Mutations in a minibinder against a BMC domain protein

The binder covers a patch of a BMC domain protein from Eubacteriales, made up of a largely hydrophobic helix face, a neighbouring strand, part of a second helix and nearby loops. Every structure and binding outcome here is computed, and none is measured.

Target sequence: MYKIIFYIMIDGGIMAENYNGMAVGIFELDSLAACFVALDAASKAANVKIQNVERNRLGAGACVKMRGSVSDVTAAMDAALKVAEPLTKIFSHTIIASPAHDTEPAMYMTAGK

Starting binder, 81 residues: QNYLHGPASELLVIKWYARMNGFSAKRMKKLFDGSDEVKEIISILREQVAKGKASDPKYARKIERVIERMRKKFLEWEKNN

Predicted starting complex, target first:
């Protein structure tokens, strides 16, 4: 709870932290470097905002959350996965077109405790 | 092949670092936009990918050293700004 509120306030204000109603694209790769390459490609392919990039503390991997319209997130995900596939293992990927209100608080949380 | 080029890629690195540490992305950008530190991180990432060493922990350690220098610089800068 405290970390979510603190993160929201630090990260540039309410507009930057309010993703309600936007689709979310989530992918996890076995390489932080590949995540940056994938995000670079995703950002150039579609109009998405980067909500979060979190390193896996126990390994080399990272998890990325992108927000935008369903079509933008879909295009961004396609571009990201196409670039990532030859570079590293893709652990997971998913698109949630209309996240429920109960889901939104979890999406603002960081993995760091 | 032409990955991680230009100011948009540098901004991506700045935003990532800010979010990882709970720092203001706007303030981080003010200090690190166009900086040698951000360019060094991008150089390390590009080399890692070019050599096919995407999961090699050597490169994670290189990035962590730059990140620590950035952290110290940012905290010192905040004392005066």
């Amino acid at each position: 709870m405290y970390k979510i509120i603190f993160y929201i306030m630090i990260d540039g204000g309410i507009m930057a932290e309010n993703y309600n109603g936007m689709a979310v694209g989530i992918f996890e790769l076995d390489s932080l470097a590949a995540c940056f390459v994938a995000l670079d490609a995703a950002s150039k392919a579609a109009n998405v905002k980067i909500q979060n990039v979190e390193r896996n503390r126990l390994g080399a991997g990272a998890c990325v959350k992108m927000r935008g319209s369903v079509s933008d997130v879909t295009a961004a995900m396609d571009a990201a996965l196409k670039v990532a596939e030859p570079l590293t293992k893709i652990f997971s990927h998913t698109i949630i077109a209309s996240p429920a209100h109960d889901t939104e608080p979890a999406m603002y949380m960081t993995a760091g405790k | 092949q032409n990955y991680l080029h230009g100011p948009a890629s540098e901004l991506l690195v700045i935003k990532w670092y800010a979010r990882m540490n709970g720092f203001s992305a706007k303030r981080m950008k003010k200090l690190f936009d166009g900086s040698d530190e951000v360019k060094e991180i991008i150089s390390i990432l590009r080399e890692q990918v070019a050599k096919g060493k995407a999961s090699d922990p050597k490169y994670a350690r290189k990035i962590e050293r730059v990140i620590e220098r950035m952290r110290k610089k940012f905290l010192e800068w905040e004392k005066n700004n």

Each candidate is compared with the parent sequence, the best design up to that point, and its mutations carry forward only where stated. Target residues are always marked as such, and all others belong to the binder.

1. Is L4→K better, worse or a tie? Prediction: worse. In the parent sequence, loop residue L4 lies against target F36, V37 and D40, and its backbone hydrogen-bonds to that aspartate. With lysine, the binder cannot be placed reliably, perhaps because a charge suits this partly nonpolar spot poorly.

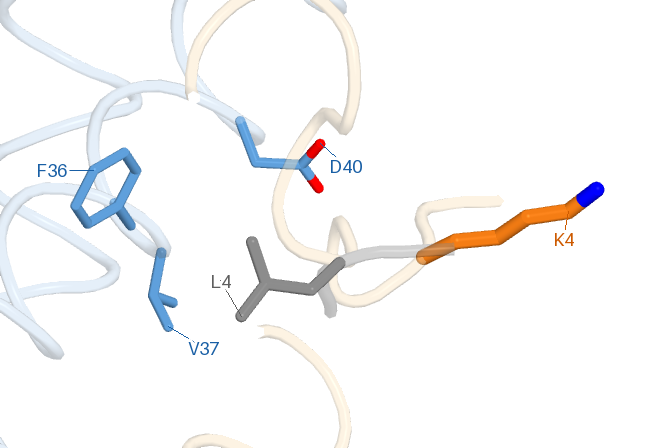
L4→K laid onto the parent pose near target F36, V37 and D40, with the old side chain gray, the new one orange and target residues blue. In every panel, a dashed line is a polar contact in that particular model; the description keeps to bonds found in a majority of the models.

2. Would L4→Y compromise the binder's hold? Prediction: yes, probably. Tyrosine is uncharged, yet it too leaves the pose uncertain. Its large, rigid ring may not fit where leucine meets target F36 and V37.

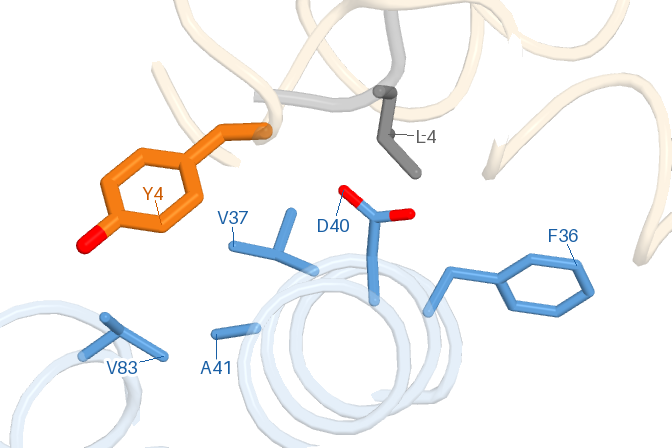
L4→Y with target F36, V37, D40, A41 and V83.

3. Does E64→I retain less affinity than the parent sequence? Prediction: yes, it retains less. E64, on helix 4, forms a salt bridge with target R55. Isoleucine gives no dependable pose, and a hydrophobic group beside that charge may be unfavorable.

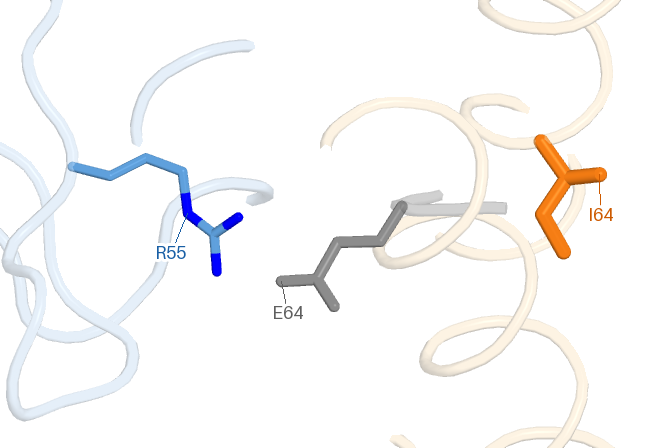
E64→I laid onto the parent pose, beside target R55.

4. Would S55→E make a stronger or weaker binder? Prediction: weaker. Loop residue S55 hydrogen-bonds to the backbone of target D30. Glutamate is longer and would bring a negative charge near that aspartate, which may explain why no clear binding mode emerges.

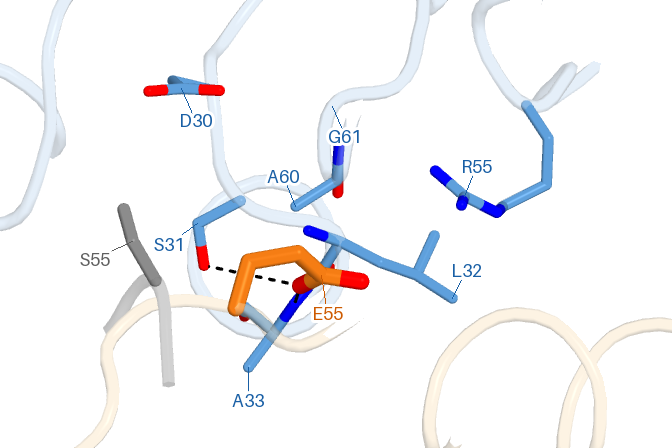
S55→E with nearby target residues, including D30, S31 and R55.

5. Is S9→T a good or bad idea for binding? Prediction: neither, as binding holds steady. Threonine preserves the hydroxyl at this helix 1 position and the hydrogen bond to target D40. L12 loses contact with the same aspartate at no evident cost.

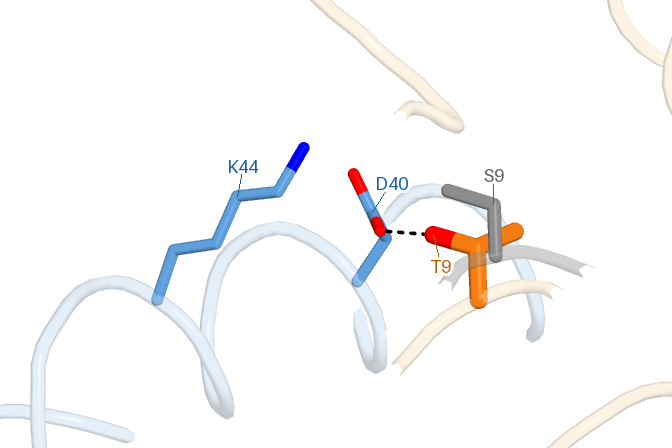
S9→T with target D40 and K44.

6. Does L12→V + W16→L rank better, worse or level? Prediction: better. Both helix 1 side chains shrink. Position 12 leaves target F36 but stays against target L39 and D40, while position 16 keeps target F36 and V53 and trades target L32 for target C35 and L39. Elsewhere, S9 gains a hydrogen bond to target K44, R19 reaches target E17 and I50, and S55 loses its bond to target D30. Smaller residues may seat the helix better, though neither mutation can be credited alone. Both carry forward.

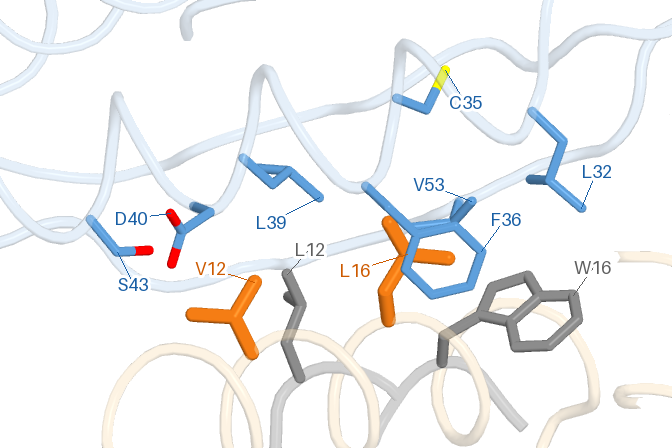
L12→V + W16→L with target residues including F36, L39, D40 and V53.

7. Would L16→I loosen the binder's hold? Prediction: unlikely, as the hold tightens greatly. Isoleucine still touches target F36, L39 and V53, and gives up target C35. The contacts alone do not explain so large a gain, though branching nearer the backbone may fit this hydrophobic patch more snugly. I16 joins the parent sequence.

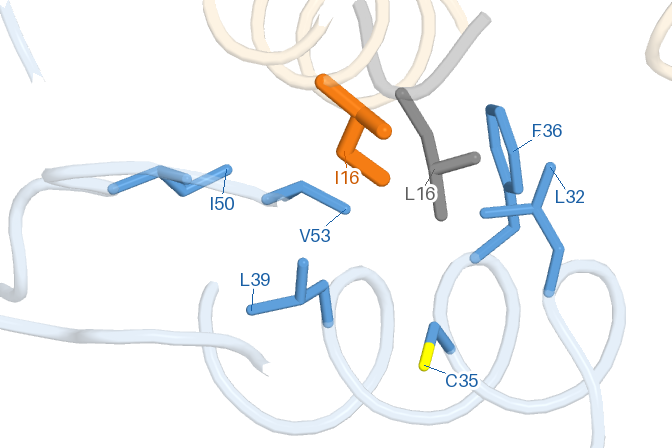
L16→I with target residues including C35, F36, L39 and V53.

8. Does V13→Y + N21→E retain less affinity? Prediction: yes, far less. On helix 1, V13 rests against target F36, while N21 has no lasting target contact. The candidate finds no reliable pose. Tyrosine may crowd the phenylalanine, but the added charge could also contribute.

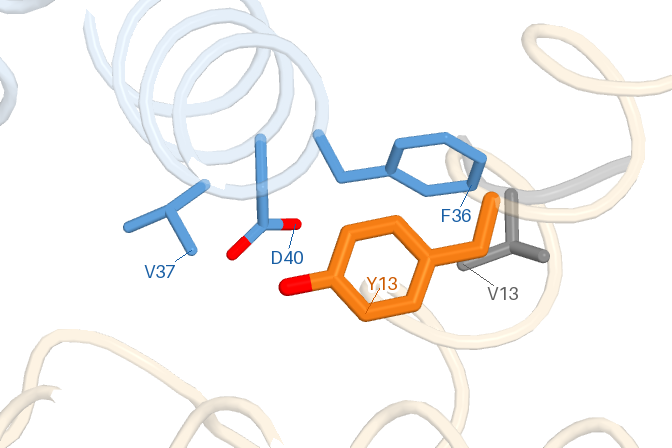
V13→Y with target F36, V37 and D40.

9. Is the binder stronger or weaker with V12→M + V13→A? Prediction: much weaker. Methionine keeps target L39 and D40 and adds target I50, and alanine still meets target F36, so lost partners do not explain the drop. Redistributing bulk along helix 1 may spoil its fit.

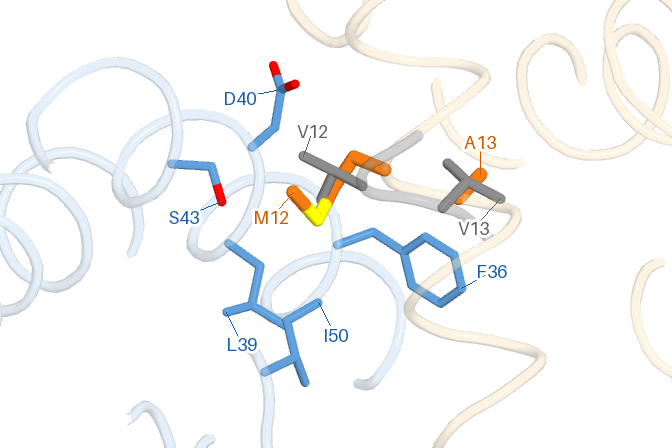
V12→M + V13→A with target F36, L39, D40, S43 and I50.

10. K15→I + R71→Y: good idea or bad? Prediction: bad, with binding falling sharply. K15 on helix 1 only grazes target I50, and R71 on helix 4 has no regular target partner. Swapping both charges for more hydrophobic groups leaves the pose unresolved, which these sparse contacts cannot explain.

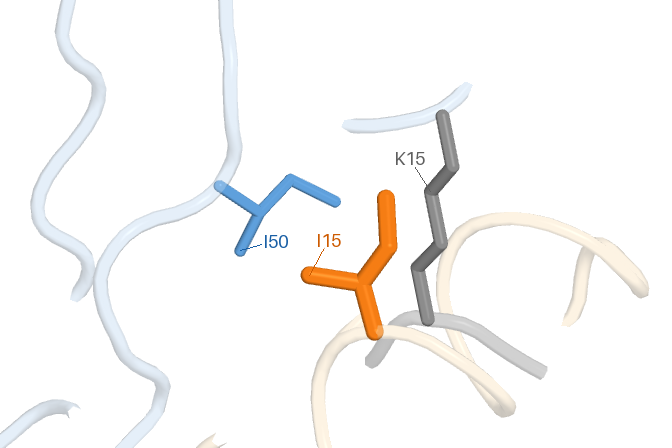
K15→I laid onto the parent pose, near target I50.

11. Is I16→Y better, worse or a tie? Prediction: far worse. Tyrosine keeps target F36 and V53, loses target L39 and reaches target L32 and R55. The binder shifts, separating V12 from target D40, R19 from target I50 and E64 from target R55. Together with the earlier tryptophan, this suggests that the site prefers a compact aliphatic group to a ring.

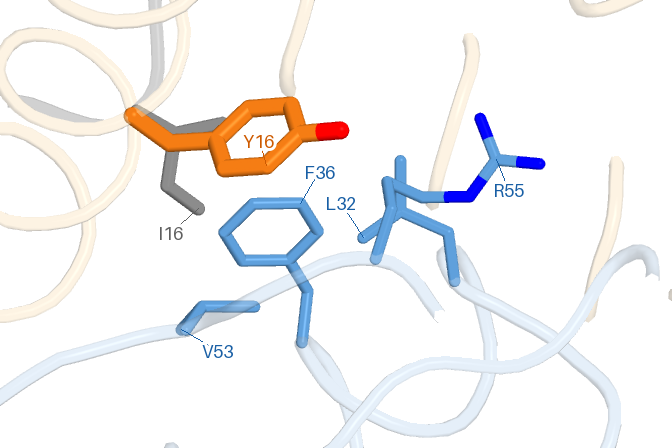
I16→Y, with the old binder laid onto the new pose, near target L32, F36, V53 and R55.

12. Would G22→T + E64→Y compromise the hold? Prediction: yes, it likely would. Tyrosine replaces the salt bridge to target R55 with a hydrogen bond and packing. Loop position 22 loses a faint contact with target I14, and the H5 backbone gains a bond to target K44. Either the ring's bulk or the loss of glycine's flexibility could be responsible.

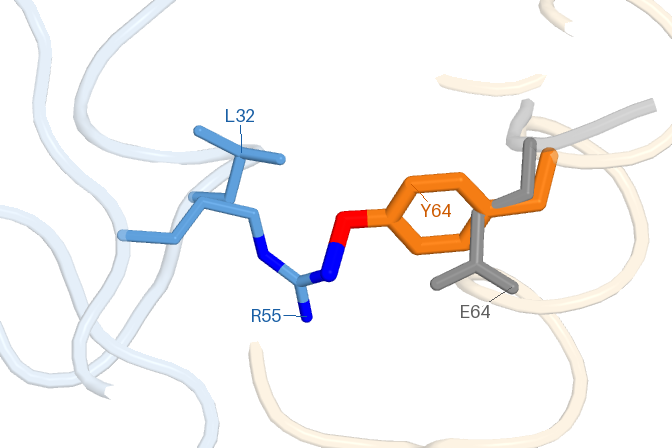
E64→Y with target L32 and R55.

13. Does E64→Q retain less affinity? Prediction: no, about the same. Glutamine makes no persistent contact with target R55, so the salt bridge appears dispensable. Set beside isoleucine and tyrosine, this suggests that a flexible polar side chain matters more here than charge. The parent sequence keeps E64.

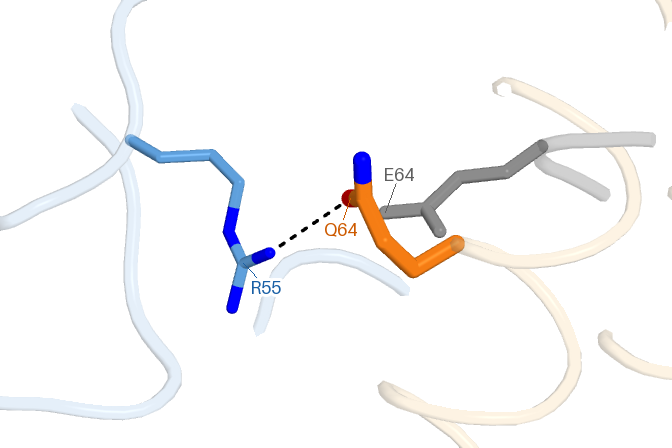
E64→Q with target R55.

14. Would V13→M give a stronger or weaker binder? Prediction: weaker. Methionine keeps target F36 and adds target D40. M20 and I41 also meet target F36 and the H5 backbone bonds to target K44, but V12 loses target L39. Despite the added contacts, the longer chain may disturb how helix 1 sits.

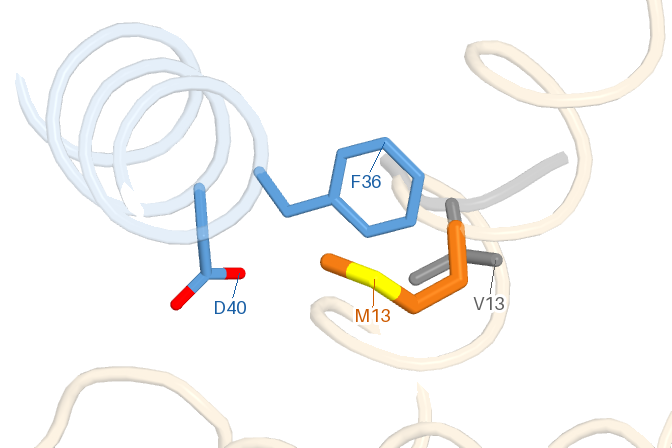
V13→M with target F36 and D40.

15. Is R19→A a good or bad idea? Prediction: good, as affinity rises. On helix 1, arginine forms a salt bridge with target E17, hydrogen-bonds to the backbone of target I50 and lies along target I50, Q51 and N52. Alanine touches only target N52. Immobilizing arginine and stripping away its water may cost more than those contacts repay. A19 carries forward.

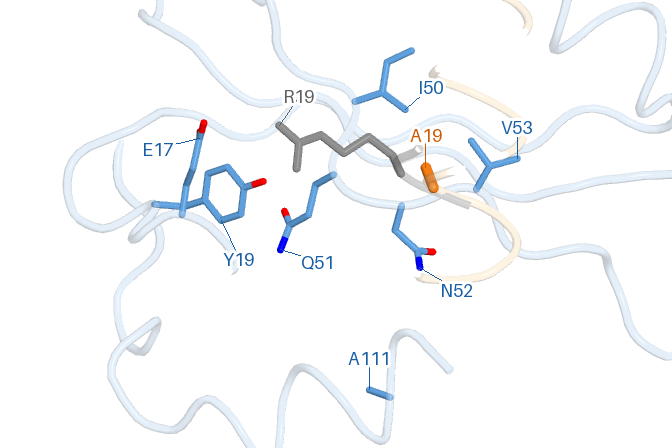
R19→A with target residues including E17, I50, Q51 and N52.

16. Does Y17→V come out better, worse or tied? Prediction: better. Tyrosine at this helix 1 position has no stable target contact, whereas valine meets target F36. M20 and I41 also close onto that ring, and A54 reaches target L87. Removing bulk plausibly lets the binder settle more closely. V17 enters the parent sequence.

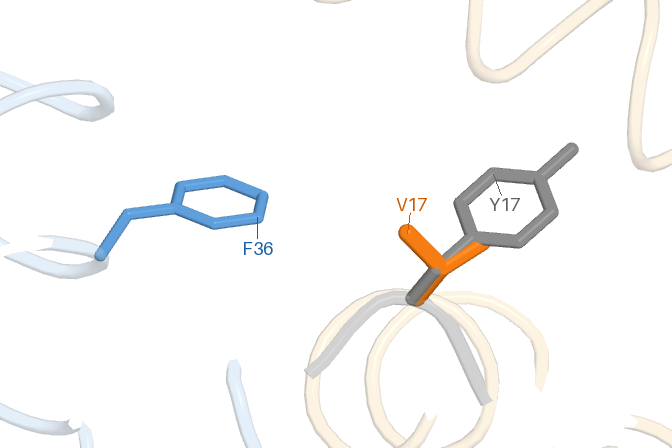
Y17→V with target F36.

17. Would A54→T weaken the hold? Prediction: unlikely, as it stays about the same. Loop residue A54 bonds through its backbone to target S31 and touches target L87. Threonine instead makes a backbone-to-backbone hydrogen bond with target L87. Q48 bonds to target S31 and K53 meets target P86 and L87, while S55 loses its bond to target T88. These exchanges seem to cancel, and A54 stays.

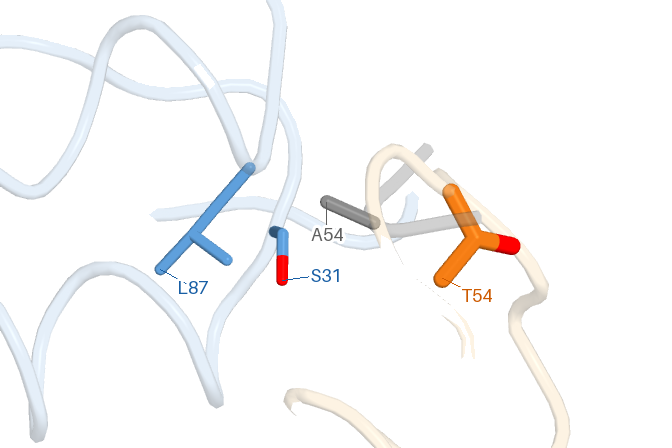
A54→T with target S31 and L87.

18. Does L4→N + A54→Q retain less affinity? Prediction: no, roughly the same. Asparagine gives up leucine's contacts with target V37 and D40, and glutamine only brushes target L87. Y3 leaves target V37, and S9 trades its bonds to target D40 and K44 for a backbone bond to the aspartate. New contacts from A8 to target D40 and from K53 to the backbone of target E85 may compensate. Neither mutation is kept.

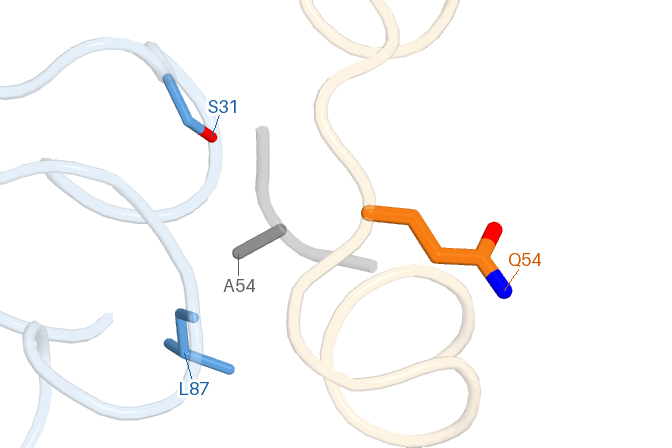
A54→Q with target S31 and L87.

The best design overall is candidate 16, which ranks far above the start and has a confidently predicted interface. It carries L12→V + W16→I + Y17→V + R19→A.

Final sequence: QNYLHGPASELVVIKIVAAMNGFSAKRMKKLFDGSDEVKEIISILREQVAKGKASDPKYARKIERVIERMRKKFLEWEKNN

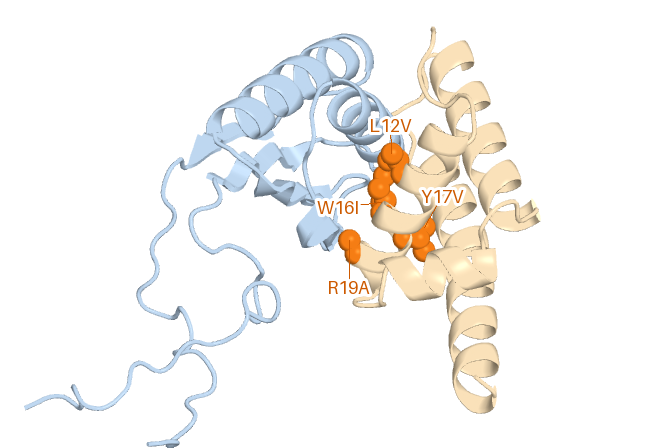
The final complex, with the target pale blue, the binder pale orange and side chains that differ from the start as orange spheres.

For this target, the predictions favor compact aliphatic side chains along helix 1. V12, V13, I16 and V17 together cover target F36, L39 and V53, while M20, I41, L45 and I63 complete the packing around target F36. At position 19, beside the target strand, alanine is preferred to arginine despite making fewer contacts.

Around this core, the predictions support serine or threonine at 9 near target D40, serine at 55, and glutamate or glutamine at 64 near target R55. Position 54 tolerates substitution, and position 4 accepts leucine or, at least alongside Q54, asparagine.

They disfavor aromatic rings at 16, tyrosine at 17, methionine at 13, lysine or tyrosine at 4, glutamate at 55 and isoleucine at 64. Tyrosine or alanine at 13, methionine at 12 and hydrophobic replacements for K15 and R71 also call for caution, although that evidence comes only from paired mutations.